Here is our target, an Hpt domain-containing protein from Clostridium: MTNTIKYNLLNWGCDVETALNRFLNDETLYLECLKMLIDDETFEKLGESIRNNDISLAFDCSHTLKGVISNLEITPMLKIVIEILEPLRRGESQGLSNKYDLLIDSRDILKRIVYSK

And here is our starting design, a minibinder of 73 residues: MSEIREVRFRYVNDDGNTYEFVLVASSDSSSEEDLWDRAKEELRGNSSDPEIDPDDDSFRFFLLLLVRYLLRR

The two are predicted to dock like this:
Amino acid sequence: MTNTIKYNLLNWGCDVETALNRFLNDETLYLECLKMLIDDETFEKLGESIRNNDISLAFDCSHTLKGVISNLEITPMLKIVIEILEPLRRGESQGLSNKYDLLIDSRDILKRIVYSK
Amino acid sequence: MSEIREVRFRYVNDDGNTYEFVLVASSDSSSEEDLWDRAKEELRGNSSDPEIDPDDDSFRFFLLLLVRYLLRR
Repeated sequence: MTNTIKYNLLNWGCDVETALNRFLNDETLYLECLKMLIDDETFEKLGESIRNNDISLAFDCSHTLKGVISNLEITPMLKIVIEILEPLRRGESQGLSNKYDLLIDSRDILKRIVYSK
Repeated sequence: MSEIREVRFRYVNDDGNTYEFVLVASSDSSSEEDLWDRAKEELRGNSSDPEIDPDDDSFRFFLLLLVRYLLRR
């Protein structure tokens, strides 16, 4: 992982040091995990489930994303996914499409950082 | 000679419980299925929480990452 990527993740608000500690400071492994998250189909499944008002599937998707994002310490994404997950935990589905758009915007930010030079 | 590779990952679940995985592979004798099976048994043996589901989707995500990293890096 280049110093530029690490710096940009830190500037975006990620707790990169805590995440790397979980991977025994293997920066290559951490970077591969970020790439795998960016391409994970769960983001699109979450969007579809919100559009279909499938609360059970939307909860499962957001819970999966929350578990991954929290272990990677992507704090700006974590805040958004929690705002999606907690209403779903209570069986509430109103207003989630706007929050989902914010989540996708944050994935695009992560993608731009991870694939920057 | 065969290369022995090791990866460690400290997973934190939704309740804040921490689980450390140690996966070891040989370049000429390990398969994805074998590593999956060993990871599940290691989790079961290292966990004080018998209700941890090794098939939980976020946990499975990290296991798949670690297995692929050991076999294809």

The site is mostly helical. On the target, N21, R22, F23 and the loop residue L24 lie along the binder's first strand. The binder's second helix covers a largely nonpolar surface made of the target's L29, C33, M36, L37, G67, V68 and L72, with polar residues such as E32, D40, T64, K66 and N71 nearby.

Keep in mind that every structure and binding effect here is computed, and none is measured in a laboratory. We compare each mutant with the best design so far, which I call the template.

We begin with three changes together, R10K, Y19V and D28T. The binder's R10, on the first strand, hydrogen bonds to the target's N21, rests against R22 and pairs with it backbone to backbone. The binder's Y19, on the second strand, and D28, in a loop, have no steady target contact. When you put these changes into the binder, predicted affinity falls. K10 keeps hold of R22 and reaches L24 but loses the N21 bond, and the binder's helix loses some packing. The other changed residues still stay clear of the target, and we cannot single out a cause.

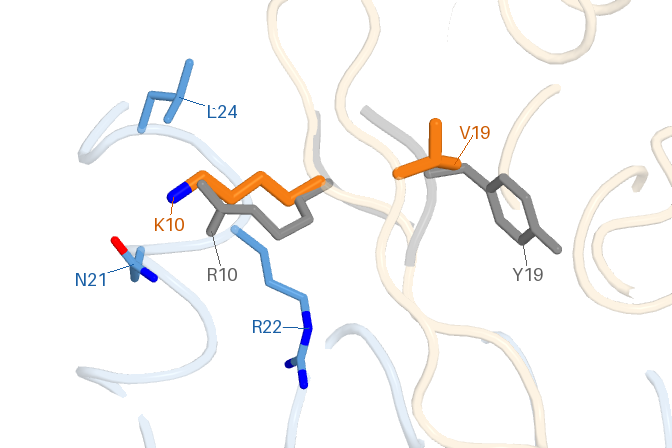
R10K and Y19V with the target's N21, R22 and L24, showing old side chains in gray, new ones in orange and target residues in blue. The close-ups each come from a single predicted structure, whose polar contacts are dashed; the description keeps to bonds found in a majority of the models.

Next is Y11F, which takes the hydroxyl off a strand residue lying against the target's N71. Predicted binding by this mutant trails the template's by a wide margin, and no reliable bound arrangement emerges. The tyrosine shows no hydrogen bond to the target, so the contacts don't explain so large an effect.

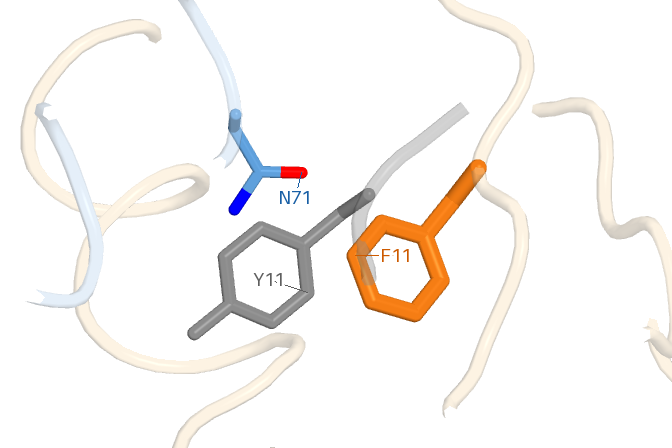
Y11F beside the target's N71.

Now we move to the helix for L65F. The binder's leucine sits against the target's L29, E32, C33 and M36. One would expect this mutant to bind more weakly than the template. The ring keeps C33 and M36 but trades L29 and E32 for L37 and V68. The whole binder shifts, and its strand loses packing on R22, F23 and N71. In this template, it seems, the larger side chain is accommodated at the strand's expense.

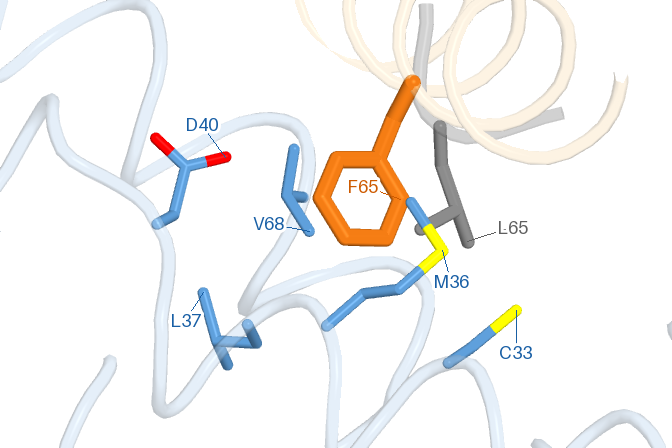
L65F with the target's C33, M36, L37, D40 and V68, the old binder laid onto the new pose.

Back on the strand, R10M replaces the arginine that touches the target's N21 and R22 with an uncharged chain. Of the two, template and mutant, neither is predicted to be the better binder, so we keep the template. Methionine loses the N21 bond, retains the backbone pairing and packs against R22 and L24. Apparently neither the charge nor the N21 bond is essential.

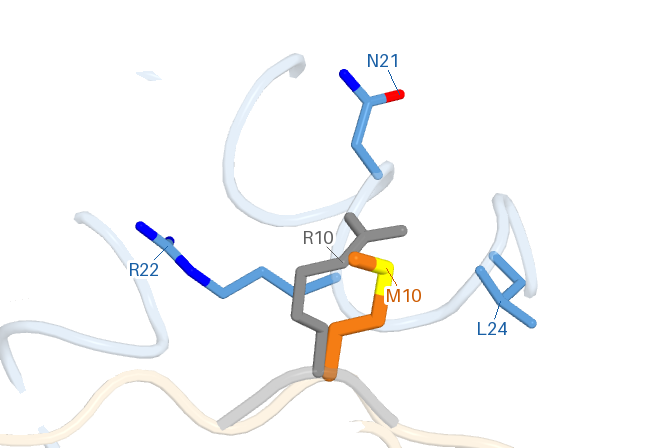
R10M with the target's N21, R22 and L24.

Consider F61M. This ring on the binder's helix spans the target's C33, M36, L37, D40 and V68. Carrying the change, the modelled complex appears less stable than the template's. Methionine keeps D40 and V68 and picks up T64, but gives up C33, M36 and L37. A slim, flexible chain probably covers this broad patch less well than a flat ring.

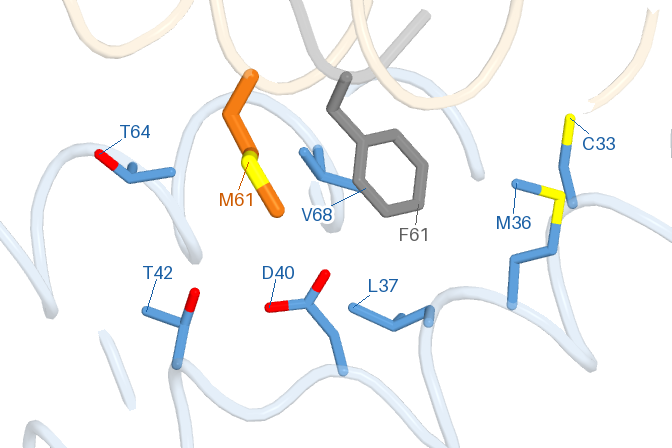
F61M with the target's C33, M36, L37, D40, T64 and V68.

Its neighbor is the subject of F62Y. The binder's F62 nestles among the target's F23, C33, V68, N71 and L72. When you add the hydroxyl, predicted affinity falls sharply, and the binder finds no dependable pose. The pocket is mostly greasy, and I suspect it has neither room nor a good partner for a buried polar group.

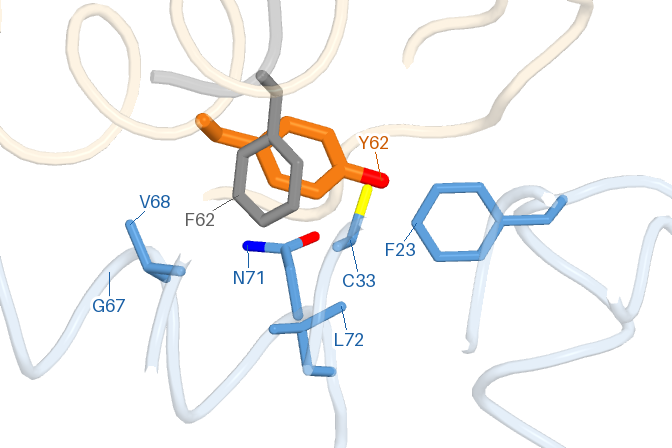
F62Y among the target's F23, C33, G67, V68, N71 and L72.

The next mutant combines F61Y, F62I and Y69M. It alters both of those rings, on either side of the target's V68, along with a helix tyrosine that touches the target's T28 and L29. Computed binding lags far behind the template's, with no trustworthy placement. Adding a hydroxyl to one ring and replacing the other with a branched chain may spoil the nonpolar fit, though we cannot divide the blame.

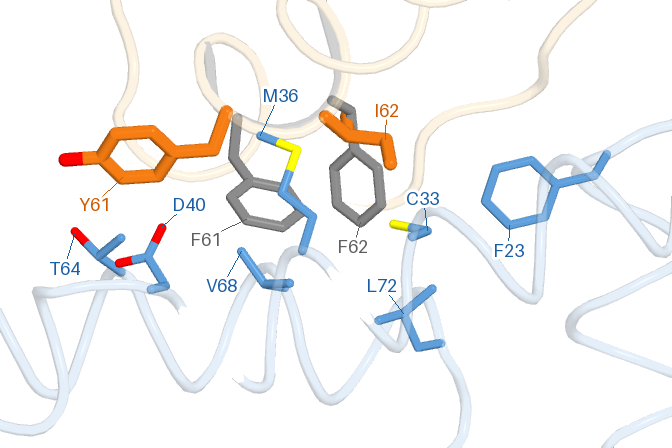
F61Y and F62I, laid onto the earlier pose, with the target's F23, C33, M36, D40, T64, V68 and L72.

What about F9W? The binder's F9 extends from the strand to the target's R22, F23 and N71. We would expect this mutant to bind less tightly than the template. Tryptophan keeps only F23, which suggests that the double ring is too bulky to settle where phenylalanine does.

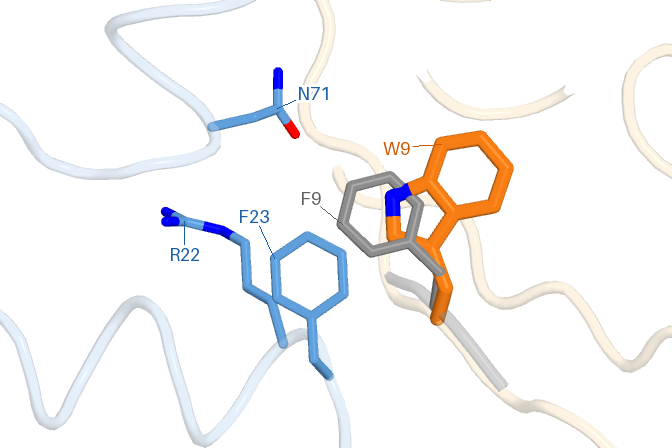
F9W with the target's R22, F23 and N71.

Now F9W comes with L66Q and Y69L. On the binder's helix, L66 and Y69 both lean on the target's L29, and Y69 also reaches T28. Between this mutant and the template, the predicted better binder is the template, by far. The mutant has no convincing pose. Since tryptophan alone costs less, the helix changes probably add to the damage, perhaps by offering L29 a polar amide and a smaller cover.

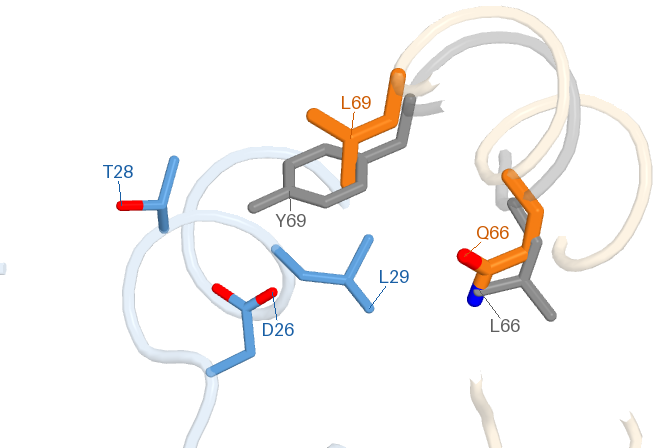
Y69L and L66Q near the target's D26, T28 and L29.

Then we have Y11F, D57P and S58A together. The binder's Y11 touches the target's N71, while early in the binder's helix D57 touches the target's T64, and S58 touches T64 and G67. With these changes, the modelled complex appears more stable than the template's, and this mutant becomes our new template. F11 still meets N71, P57 meets T64, and A58 rests on G67. Proline can suit the beginning of a helix, and alanine favors helices and fits against the flat surface a glycine leaves. Because Y11F alone does so poorly, the helix pair plausibly helps, but neither change is tested separately.

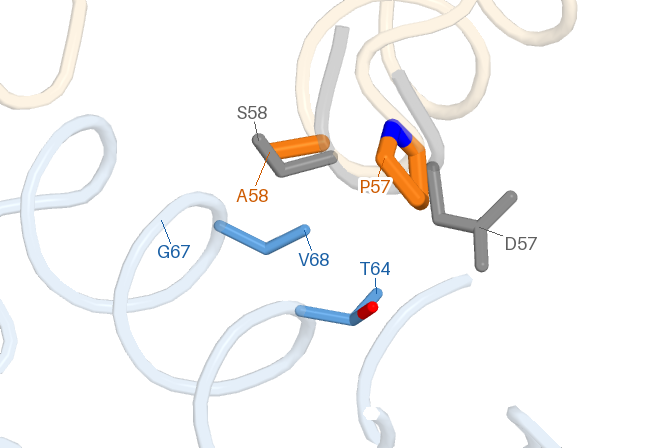
S58A and D57P with the target's T64, G67 and V68.

On this template we try R10K alone. Here the binder's arginine hydrogen bonds to the target's N21, including its backbone, and pairs with R22. When you put lysine in, predicted affinity holds, and the template stays. K10 lets go of N21, keeps the R22 contacts and gains L24. As with methionine, the backbone pairing seems to matter more than the tip of the side chain.

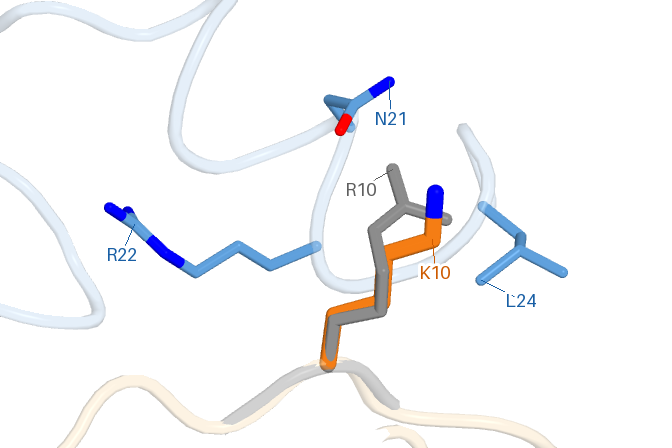
R10K with the target's N21, R22 and L24.

We also revisit F61M, where the binder's ring still covers the target's C33, M36, L37, D40 and V68. Predicted binding by the mutant falls well short of the template's. Methionine reaches L37, D40 and V68 but misses C33 and M36, so again it seems unable to replace the ring's breadth.

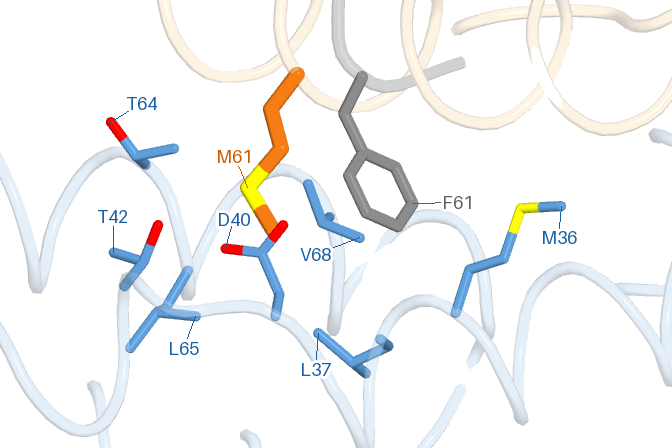
F61M with the target's M36, L37, D40, T64 and V68.

L65F returns too, with the binder's leucine again on the target's L29, E32, C33 and M36. One would expect this mutant to bind more tightly than the template, and we carry it forward. This time the ring keeps all the leucine's partners, although the binder's F61 loses the target's C33, F62 loses F23, and Y69 loses T28. The larger surface probably fills the same spot more fully. Notice that the same change has opposite effects in two templates, so the earlier changes may let the binder accept the ring without moving.

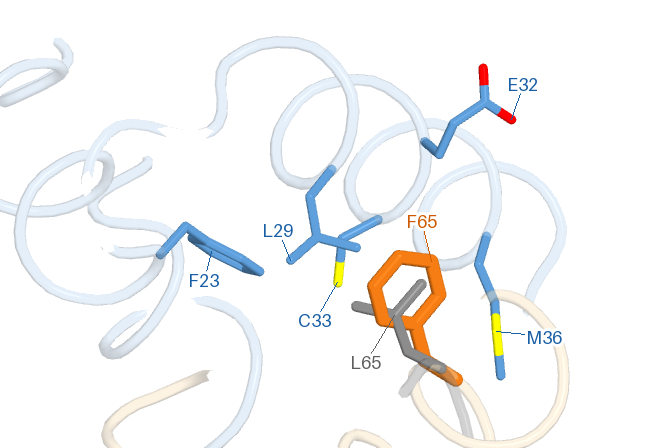
L65F with the target's F23, L29, E32, C33 and M36.

Now F61L, F62M and F65M make the helix's phenylalanines aliphatic. The binder's F61 covers the target's M36, L37, D40 and V68; F62 covers C33, V68, N71 and L72; and F65 covers the patch we just saw. Of the two designs, the template is predicted to bind better. L61 loses M36 and L37, M62 touches only F23 and V68, and M65 slides from L29 and E32 toward L37 and V68. The binder's R72 gains a salt bridge to the target's E32, evidently without making up the difference. Shape seems to count here as well as greasiness.

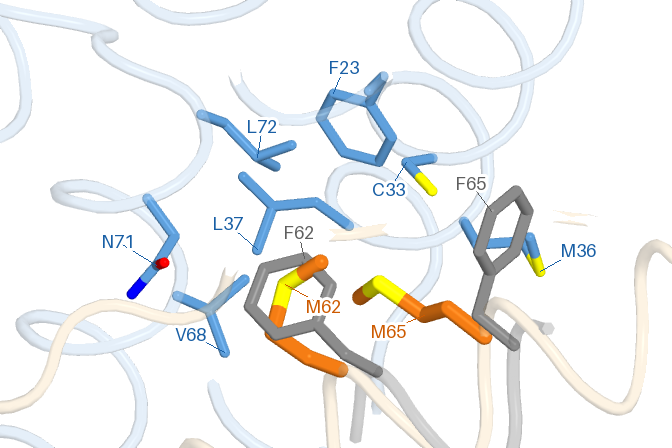
F62M and F65M with the target's F23, C33, M36, L37, V68, N71 and L72.

Moving outward, we take D14S, Y69K and R72Y. The binder's loop residue D14 hydrogen bonds to the target's H63 and forms a salt bridge with K66. The binder's Y69 lies on the target's L29 and E32, and its R72 only grazes E32. Carrying these changes, the modelled complex looks far less stable than the template's, and its geometry is uncertain. Serine cannot supply the salt bridge and lysine puts a charge near L29, so either could contribute.

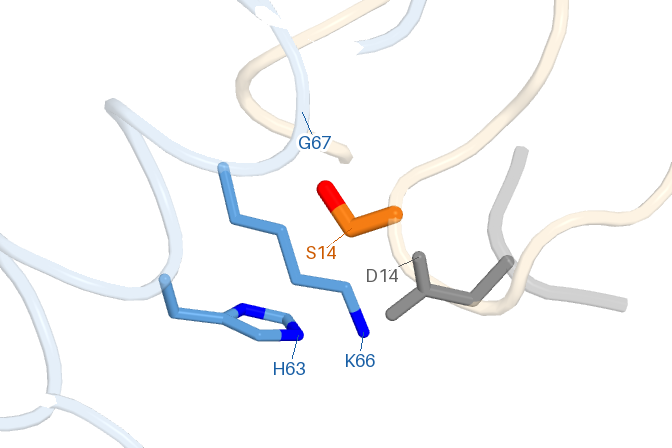
D14S with the target's H63, K66 and G67.

Next come R10E, F11Q and F62Q. The binder's R10 pairs with the target's R22, F11 touches N71, and F62 occupies the pocket by V68 and L72. When you introduce these polar side chains, predicted affinity drops steeply, and no credible pose remains. An amide in the greasy pocket is a likely liability, consistent with F62Y, but the strand changes may share the cost.

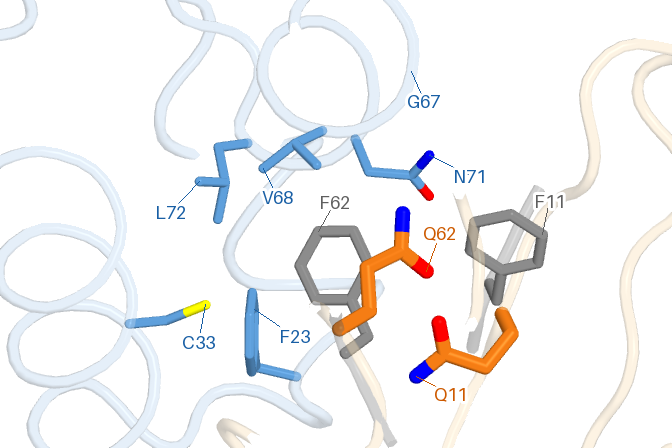
F62Q and F11Q, laid onto the earlier pose, with the target's F23, C33, G67, V68, N71 and L72.

Another mutant joins R10Q, P57L and F61M, at binder positions that meet the target's R22, its T64 and its M36–L37 patch, respectively. Its computed binding trails the template's badly. Q10 preserves the R22 contacts, and L57 keeps T64 and adds the target's D60. M61, however, leaves M36 and L37, and the binder's F65 slips off L29. Given its showing alone, methionine is my main suspect.

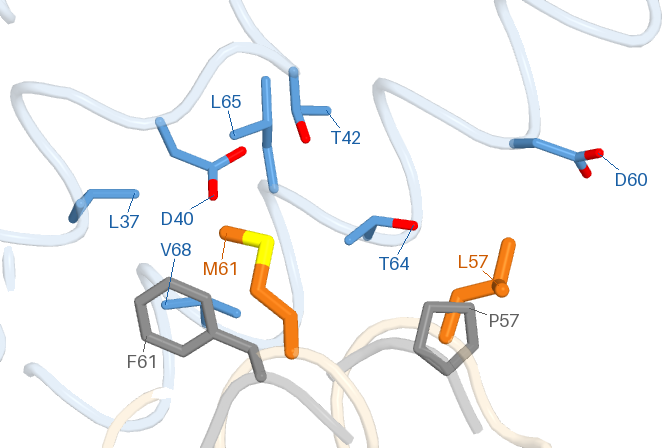
F61M and P57L with the target's L37, D40, D60, T64 and V68.

Here is F61L by itself, replacing the binder's ring on the target's M36, L37, D40 and V68. We would expect this mutant to bind far more weakly than the template. Leucine keeps D40 and V68 and adds T64, but apparently cannot reach M36 and L37. Nearby, the binder's F62, L64 and F65 lose the target's C33, M36 and L29, respectively, so the ring may also help seat its neighbors.

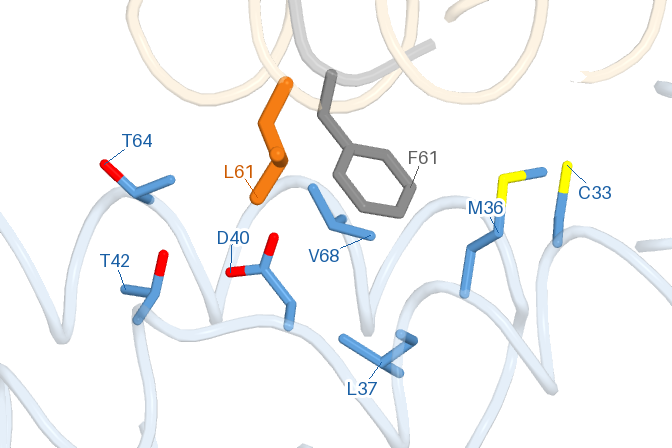
F61L with the target's C33, M36, L37, D40, T64 and V68.

Now take D14F, A58M and L66M. The binder's D14 engages the target's H63 and K66, its A58 sits on G67, and its L66 touches L29. Of template and mutant, the predicted better binder is the template, by a long way. F14 rests on H63 and G67 without the polar bonds, M58 reaches G67 and V68, and M66 has no steady contact. The binder's F9 also comes away from the target's R22 and F23. A lost salt bridge and crowding over the glycine are both plausible causes.

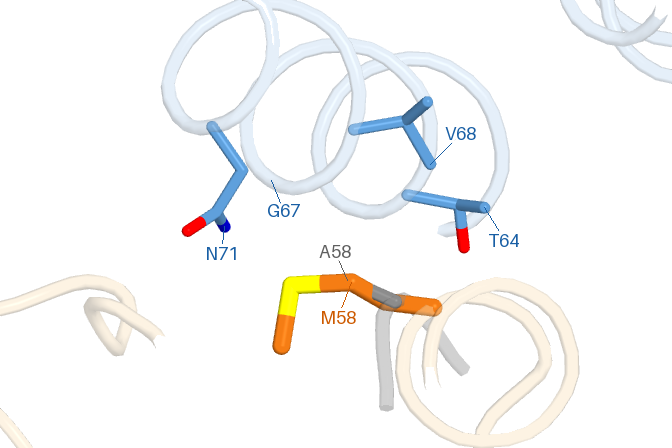
A58M with the target's T64, G67, V68 and N71.

That leaves our best design, which carries Y11F, D57P, S58A and L65F. It has a confidently modelled interface and is predicted to bind far better than the start: MSEIREVRFRFVNDDGNTYEFVLVASSDSSSEEDLWDRAKEELRGNSSDPEIDPDDPAFRFFLLFLVRYLLRR

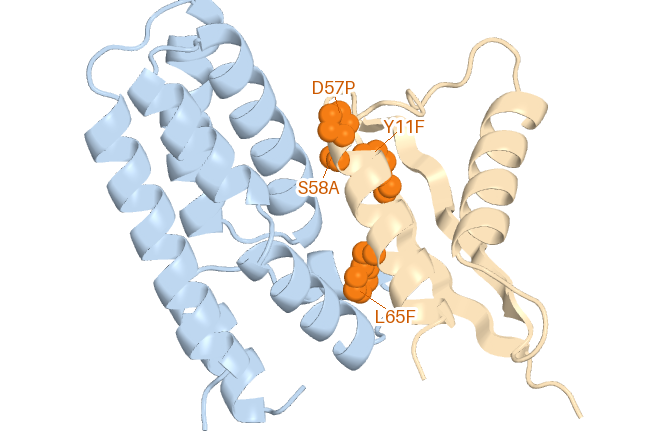
The whole final complex, with the target in pale blue, the binder in pale orange and the side chains that differ from the start as orange spheres.

So what does this target want? The predictions favor a helix with phenylalanine at binder position 61, over the target's M36, L37 and V68, and at 62, in the pocket by C33 and L72. Phenylalanine is favored at 65 too, but only alongside F11, P57 and A58, which are supported as a set. On the strand, they favor the binder's F9 and backbone pairing with the target's R22, while position 10 accepts arginine, lysine or methionine in the templates tested. More tentatively, since the evidence comes from combined changes, they favor keeping the binder's D14 by the target's H63 and K66, and its L66 and Y69 on L29.

They argue against methionine or leucine at binder position 61, polar groups at 62, tryptophan at 9 and possibly bulk at 58. And as Y11F and L65F show, a change has to be judged in the company of the residues around it.